The starting design is a 68-residue minibinder that rests its second and third helices against a largely helical surface of a pentatricopeptide repeat-containing protein from rosids. Every structure and binding outcome described here comes from computation, and none from experiment.

Target sequence: MKDRDVVSYSAMITALANHGKSEEAVHTFLKMKEEGIKPNQVTFIAVLNACSQGGLVEEGLKHFELMTQNFGIEPLLEHLTCMVDLLGKAGQLEKAYGVIMEYTNAVDGGVWGALLGACKVHGNAELGEIAARHLFEIELDDAGNYVILANIYASVGKWKDAERVRLMMRERIKRKTPGLSWISSLR

Starting binder: SDDDEDAELDRRFAALAARTARLVAGASRSIRRRFRNLLRQLRAMPPSQRRIRLNVLQLFYDRVRRNQ

The two are predicted to dock like this:
């Protein structure tokens, strides 16, 4: 009989995931539960990260629901990031967006950035624009998000939309650095 | 025509929203709160995103139903 606790199991799951053994990490999590050791927030970060690294989409969704429904654990930013990374890499962009929308108050610019990046990889301009527009409000000084969105539109042949986004970027830059002050309309 | 398609998407969204509301009425407080937050966000989406909002709501419905 070995005496194990939540900390040692969570560390084992993390280590297995980091060595590319994502299925073994999930198996270790199931063994932890069978031994009556109660998972916590850190445990779920470890197992969702393992699912994300291994591309285990259905397992990740299952364990996310287990965490929120059966264990009553409210997702942290780390859990949501893992889910968006997992679903985004798998090209399941509407599912990723749905997770964000359920937990809007818990996500940050990093999560919206992950969705935008996945939209670039998978050529999804519609969800890409949704993600970018949230980033425009959060990352006010970052022209990079406009460039990413314009490039997504160009990559799918939507040149009018790409130009529209470039005009939005130029308008934004003009407001920040005009020769006239931003209060010139008040004179 | 595009107007006919838009009207059909709006009808499907309203029907799905009503169906989802009935599904979550017997669900946990956490699921009901998630639905209200989601529905508020989807209703605020611009008309050009009718298909996206329908798909997102369908995915939520399917997930809740599967976990019943």
């Amino acid at each position: 009989m070995k005496d194990r606790d939540v900390v040692s199991y969570s560390a084992m799951i993390t280590a297995l995931a980091n060595h590319g053994k994502s299925e073994e990490a999930v198996h270790t999590f199931l063994k932890m539960k069978e031994e009556g050791i109660k998972p916590n927030q850190v445990t779920f970060i470890a197992v969702l990260n393992a699912c994300s690294q291994g591309g285990l989409v259905e397992e990740g969704l299952k364990h996310f629901e287990l965490m929120t429904q059966n264990f009553g654990i409210e997702p942290l930013l780390e859990h949501l990031t893992c889910m968006v990374d997992l679903l985004g890499k798998a090209g399941q962009l509407e599912k990723a967006y749905g997770v964000i929308m359920e937990y809007t108050n818990a996500v940050d610019g990093g999560v919206w950035g992950a969705l935008l990046g996945a939209c670039k990889v998978h050529g999804n301009a519609e969800l890409g624009e949704i993600a970018a527009r949230h980033l425009f409000e959060i990352e006010l000084d970052d022209a990079g998000n406009y460039v990413i969105l314009a490039n997504i539109y160009a990559s799918v042949g939507k040149w009018k939309d790409a130009e529209r986004v470039r005009l939005m970027m130029r308008e934004r830059i003009k407001r920040k650095t005009p020769g006239l002050s931003w209060i010139s309309s008040l004179r | 025509s595009d107007d006919d398609e838009d009207a059909e998407l709006d009808r499907r969204f309203a029907a799905l929203a009503a169906r989802t509301a009935r599904l979550v009425a017997g669900a946990s407080r956490s699921i009901r709160r998630r639905f209200r937050n989601l529905l508020r966000q989807l209703r605020a989406m611009p008309p050009s995103q009718r298909r996206i909002r329908l798909n997102v709501l369908q995915l939520f419905y399917d997930r809740v139903r599967r976990n019943q």

On the binder's helix 2, Arg34 forms salt bridges with the target's Glu65 and Glu102, Arg33 pairs with Glu74, and Leu38 and Gln41 lie against Met101. On helix 3, the binder's Ile52, Val56 and Leu59 cover a patch that includes the target's Glu94, Lys95, Tyr97 and Leu127, while Arg63 reaches Glu65 and Glu102. Each candidate carries one or more swaps in the binder and is compared with the parent sequence, meaning the best design up to that point.

The first candidate is Q41Y, which replaces a helix 2 glutamine lying against the target's Met101. The predicted call is a large reduction in binding. The variant finds no reliable placement on the target, so its contacts cannot be read. A rigid aromatic ring may be too bulky for the space beside Met101. The parent sequence stays as it is.

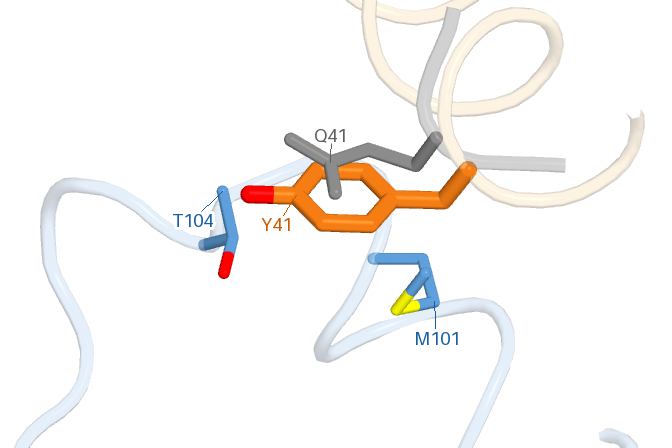
Q41Y is shown near Met101 and Thr104, with the old side chain in gray, the new one in orange and target residues in blue. Each close-up shows one of several predicted models, with close polar atoms joined by dashes; the text counts only contacts that most of the models share.

I52L alters a helix 3 isoleucine that touches the target's Tyr97, Glu126 and Leu127. The change is predicted to help binding. Leucine keeps those neighbors and also reaches Glu94. It is just as hydrophobic but branches farther from the backbone, which probably lets it spread over this patch and sit more comfortably in a helix. I52L is carried forward.

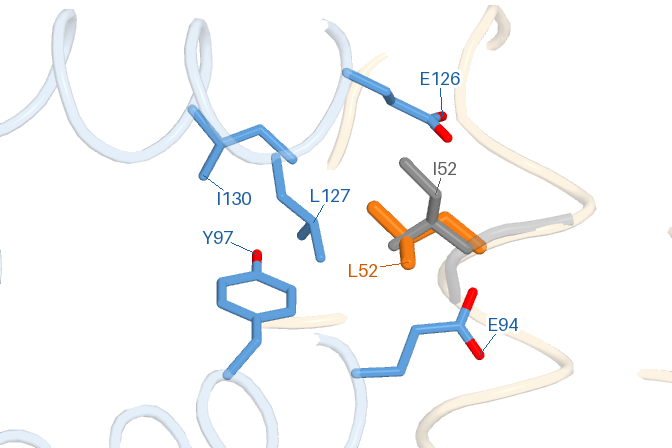
I52L is shown with the target's Glu94, Tyr97, Glu126, Leu127 and Ile130.

L38G removes the helix 2 side chain that rests on the target's Met101 and Glu102. In the model, this appears to compromise binding severely, and no dependable bound arrangement emerges. Glycine offers nothing to cover the methionine and also tends to loosen helices, so either effect could be responsible. Leu38 stays.

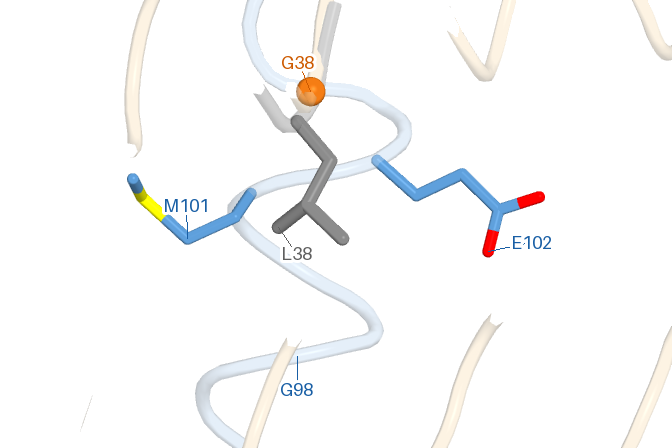
L38G is shown with the target's Gly98, Met101 and Glu102.

F60H exchanges a helix 3 phenylalanine that leans on the target's Glu102. In simulations of the complex, the variant is predicted to bind less favorably than the parent sequence. Histidine only grazes Glu102. Although a polar ring might seem a natural partner for glutamate, this position seems better served by a larger, nonpolar one that covers the glutamate's carbon chain. The swap is dropped.

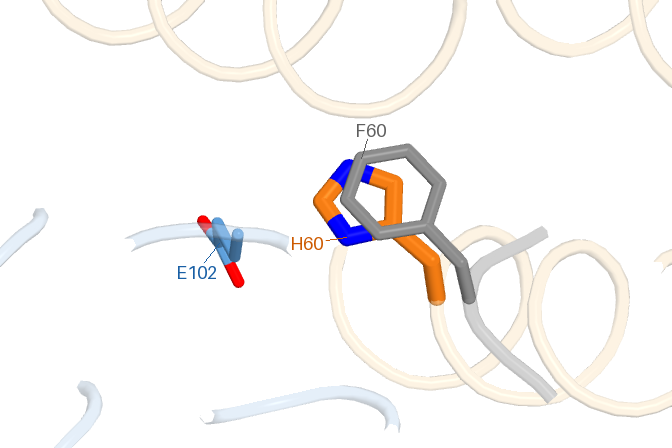
F60H is shown beside the target's Glu102.

R34E reverses the charge of the helix 2 arginine that bridges the target's Glu65 and Glu102 and both hydrogen-bonds to and lies against Tyr103. This variant is predicted to bind far less tightly than the parent sequence. The model cannot settle on a complex. A carboxylate here would forfeit the salt bridges and face like charges, making repulsion a likely contributor. Arg34 is retained.

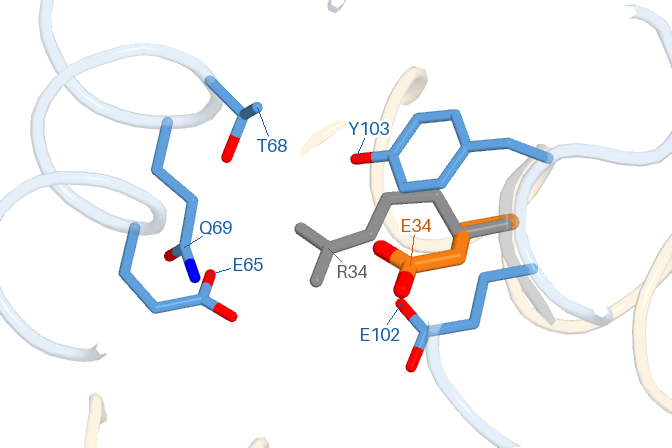
R34E is laid onto the parent's pose, with the target's Glu65, Thr68, Gln69, Glu102 and Tyr103.

R34Y/M45F replaces that same arginine along with Met45, a binder loop residue that only brushes the target's Tyr97. The predicted call is a steep drop in binding. Again there is no trustworthy pose. Tyrosine cannot form salt bridges with Glu65 and Glu102, which is a plausible cause, but the swaps come together and the phenylalanine's share is unknown. Neither is kept.

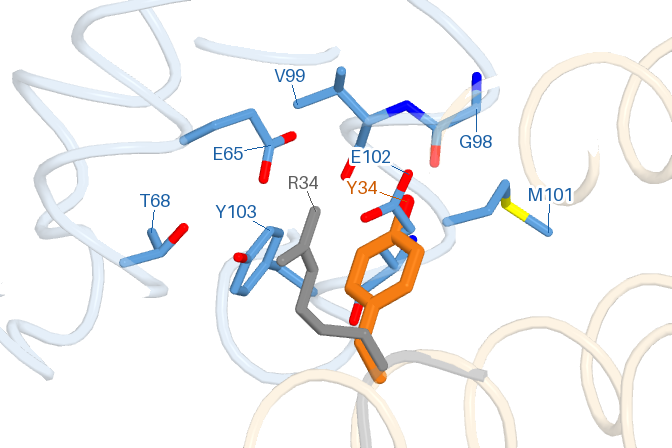
R34Y is laid onto the parent's pose, with target residues including Glu65, Thr68, Glu102 and Tyr103.

L38W puts tryptophan in place of the leucine against the target's Met101 and Glu102. The change is predicted to hurt binding badly, and the binder's position becomes uncertain. The indole ring is probably too large for the gap between helix 2 and the target. Taken with the glycine result, this suggests that the site needs filling but has limited room. The parent sequence is unchanged.

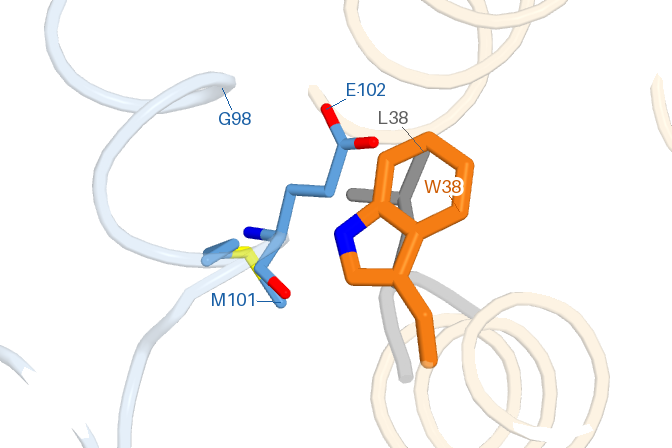
L38W is shown with the target's Gly98, Met101 and Glu102.

L38I trades the same leucine, with its Met101 and Glu102 contacts, for its isomer. By the calculation, the swap appears to be neutral for binding. Isoleucine keeps both contacts and adds the target's Gly98. Nearby, the binder's Gln41 gains a hydrogen bond to the Met101 backbone, and Leu42 comes to rest on that methionine. These additions bring no clear gain, so a medium aliphatic side chain of either shape seems sufficient. Leucine remains.

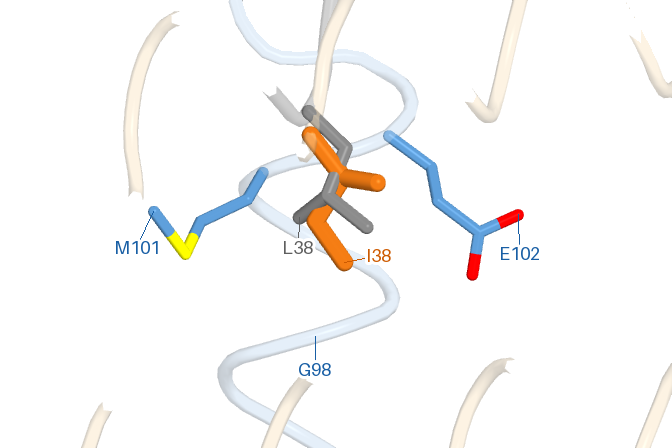
L38I is shown with the target's Gly98, Met101 and Glu102.

Q41N shortens the helix 2 glutamine, which in the parent sequence touches the target's Met101 and Thr104. In the simulated complex, the variant is predicted to bind more favorably than its parent. Asparagine stays against Met101 and forms hydrogen bonds to its backbone and to Thr104. The shorter side chain likely holds its amide at a better distance from these partners, and a preference for compactness would also fit the tyrosine result. Q41N joins I52L in the parent sequence.

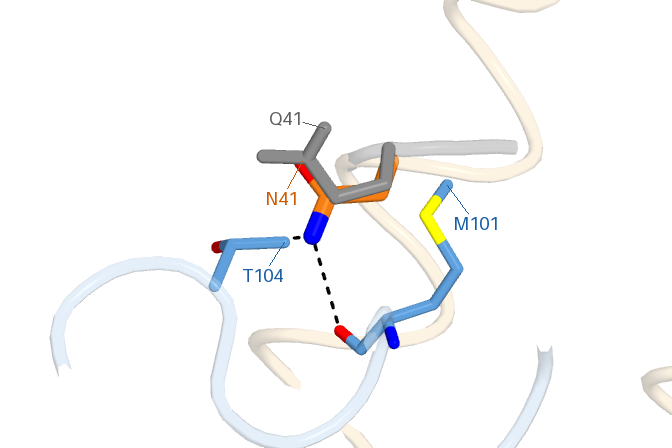
Q41N is shown with the target's Met101 and Thr104.

Q49L changes a binder loop glutamine that touches the target's Ile130. This variant is expected to bind about as tightly as the parent sequence. Leucine keeps Ile130 and adds contact with Glu126. The position lies at the edge of the interface, where extra hydrophobic surface may stay too exposed to matter. The swap is not adopted.

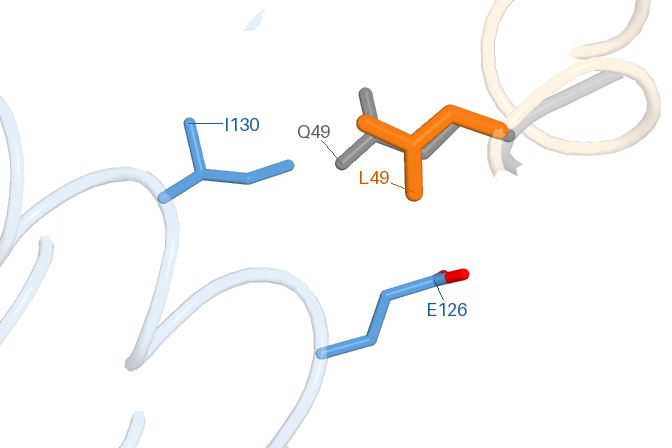
Q49L is shown with the target's Glu126 and Ile130.

L38F installs phenylalanine where leucine meets the target's Met101 and Glu102. The predicted call is reduced binding. The ring keeps both neighbors, while the binder's Met45 gains contact with Met101 and Arg63 settles against Glu65. The contacts alone do not explain the loss. Mild crowding would fit the series at this position, with isoleucine tolerated, phenylalanine costly and tryptophan much more so. Leu38 stays.

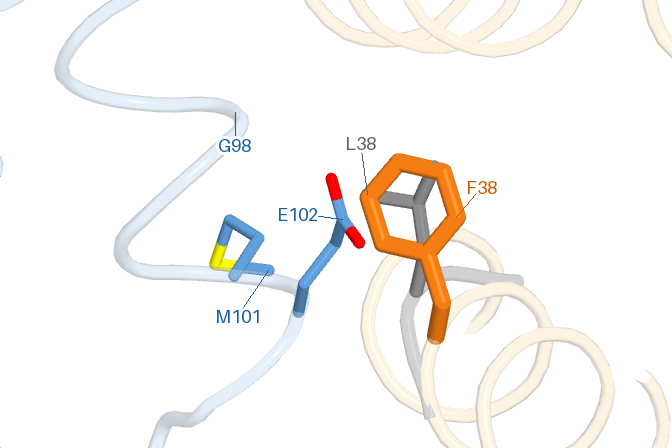
L38F is shown with the target's Gly98, Met101 and Glu102.

R43N/L59F changes a helix 2 arginine with no stable target contact and a helix 3 leucine lying against the target's Glu94 and Lys95. Together, the changes are predicted to help binding. Asn43 makes no lasting contact either, while Phe59 keeps Lys95 and exchanges Glu94 for Leu61.

Other contacts shift as well. The binder's Ser30 gains a hydrogen bond to Glu74, Val56 moves from Tyr97 to Gly98, and Arg63 lies against Glu65, while Gln49 loses Ile130 and Leu52 loses Glu126. The larger ring may reseat the binder by reaching the hydrophobic Leu61, but neither swap is tested alone, so the credit belongs to the pair. Both are carried forward.

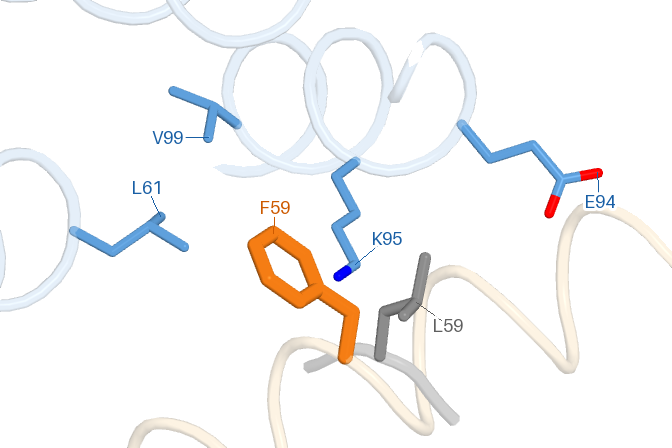
L59F is shown with the target's Leu61, Glu94, Lys95 and Val99.

S30Y replaces the helix 2 serine that now hydrogen-bonds to the target's Glu74. In the model, this appears to weaken binding. Tyrosine lies against Glu74 but loses the hydrogen bond, probably because its hydroxyl sits too far from the backbone to take the place of serine's. Ser30 is retained.

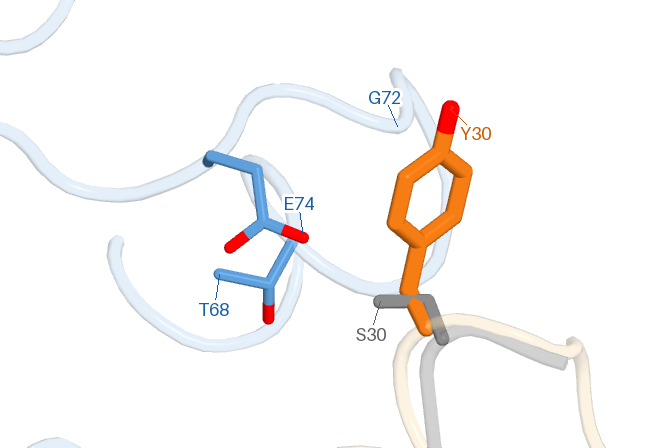
S30Y is shown with the target's Thr68, Gly72 and Glu74.

R63K exchanges the helix 3 arginine that rests on the target's Glu65 and forms salt bridges with it and Glu102. In simulations, the variant is predicted to bind less favorably than the parent sequence. Lysine preserves these interactions, and the binder's Gln49, Leu52 and Val56 regain Ile130, Glu126 and Tyr97, respectively, so the contacts give no obvious reason for the decline. Arginine's broad guanidinium group may engage the glutamates with better geometry than lysine's amine can. The swap is dropped.

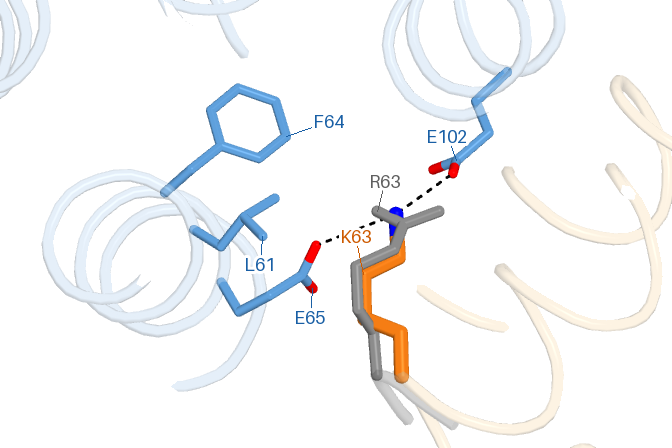
R63K is shown with the target's Leu61, Phe64, Glu65 and Glu102.

R34K puts lysine in place of the helix 2 arginine, which now bridges the target's Glu65 and Glu102, hydrogen-bonds to Thr68 and Tyr103, and lies along the Tyr103 ring. This variant is predicted to bind much less tightly than the parent sequence. Lysine keeps the Tyr103 interactions but pairs with Glu74, giving up Glu65, Glu102 and Thr68. The binder's Gln49 and Val56 recover Ile130 and Tyr97, evidently without making up the loss. Positive charge alone seems insufficient here, and the network probably depends on arginine's reach and its several hydrogen-bond donors. Arg34 stays.

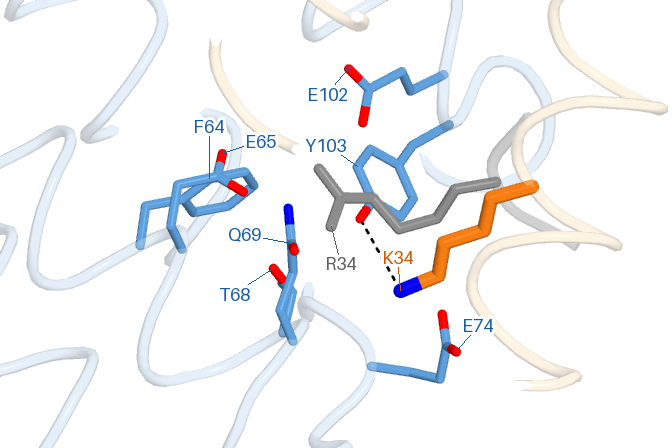
R34K is shown with target residues including Glu65, Thr68, Glu74, Glu102 and Tyr103.

The best design overall is Q41N/R43N/I52L/L59F. It is predicted to bind far better than the starting design, and its interface is modelled with confidence.

Final binder: SDDDEDAELDRRFAALAARTARLVAGASRSIRRRFRNLLRNLNAMPPSQRRLRLNVLQFFYDRVRRNQ

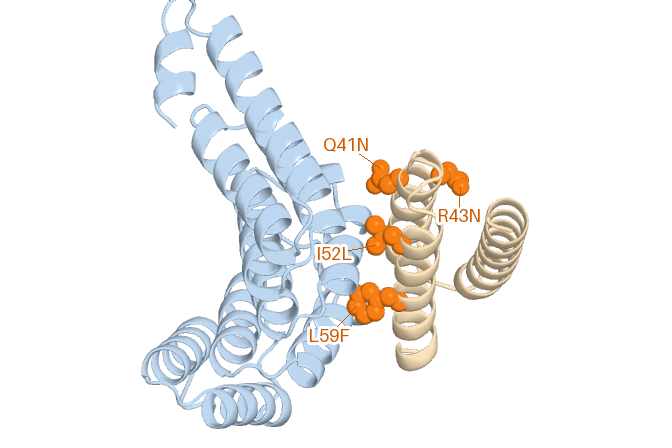
The whole final complex is shown with the target in pale blue, the binder in pale orange and the side chains that differ from the start as orange spheres.

For this target, the predictions favor arginine at binder positions 34 and 63, facing the target's Glu65 and Glu102. Even lysine is costly at both, especially at 34. Around the target's Met101, they favor a medium aliphatic residue at 38, either leucine or isoleucine, and a short amide at 41 that can hydrogen-bond to the Met101 backbone and Thr104. Along helix 3, they favor leucine at 52 against Tyr97 and Leu127, phenylalanine at 60 against Glu102, and phenylalanine at 59 toward Leu61, though that last swap is supported only in combination with Asn43.

Near the target's Glu74, the models prefer a small hydrogen-bonding serine at 30, alongside the salt bridge from the untested Arg33. Position 49 accepts glutamine or leucine about equally. The predictions argue against replacing either central arginine, putting glycine or an aromatic ring at 38, and using tyrosine at 30 or 41 or histidine at 60. Added contacts do not by themselves signal a better design, and the computed outcomes seem to depend more on side chains whose size and hydrogen-bonding geometry fit their site.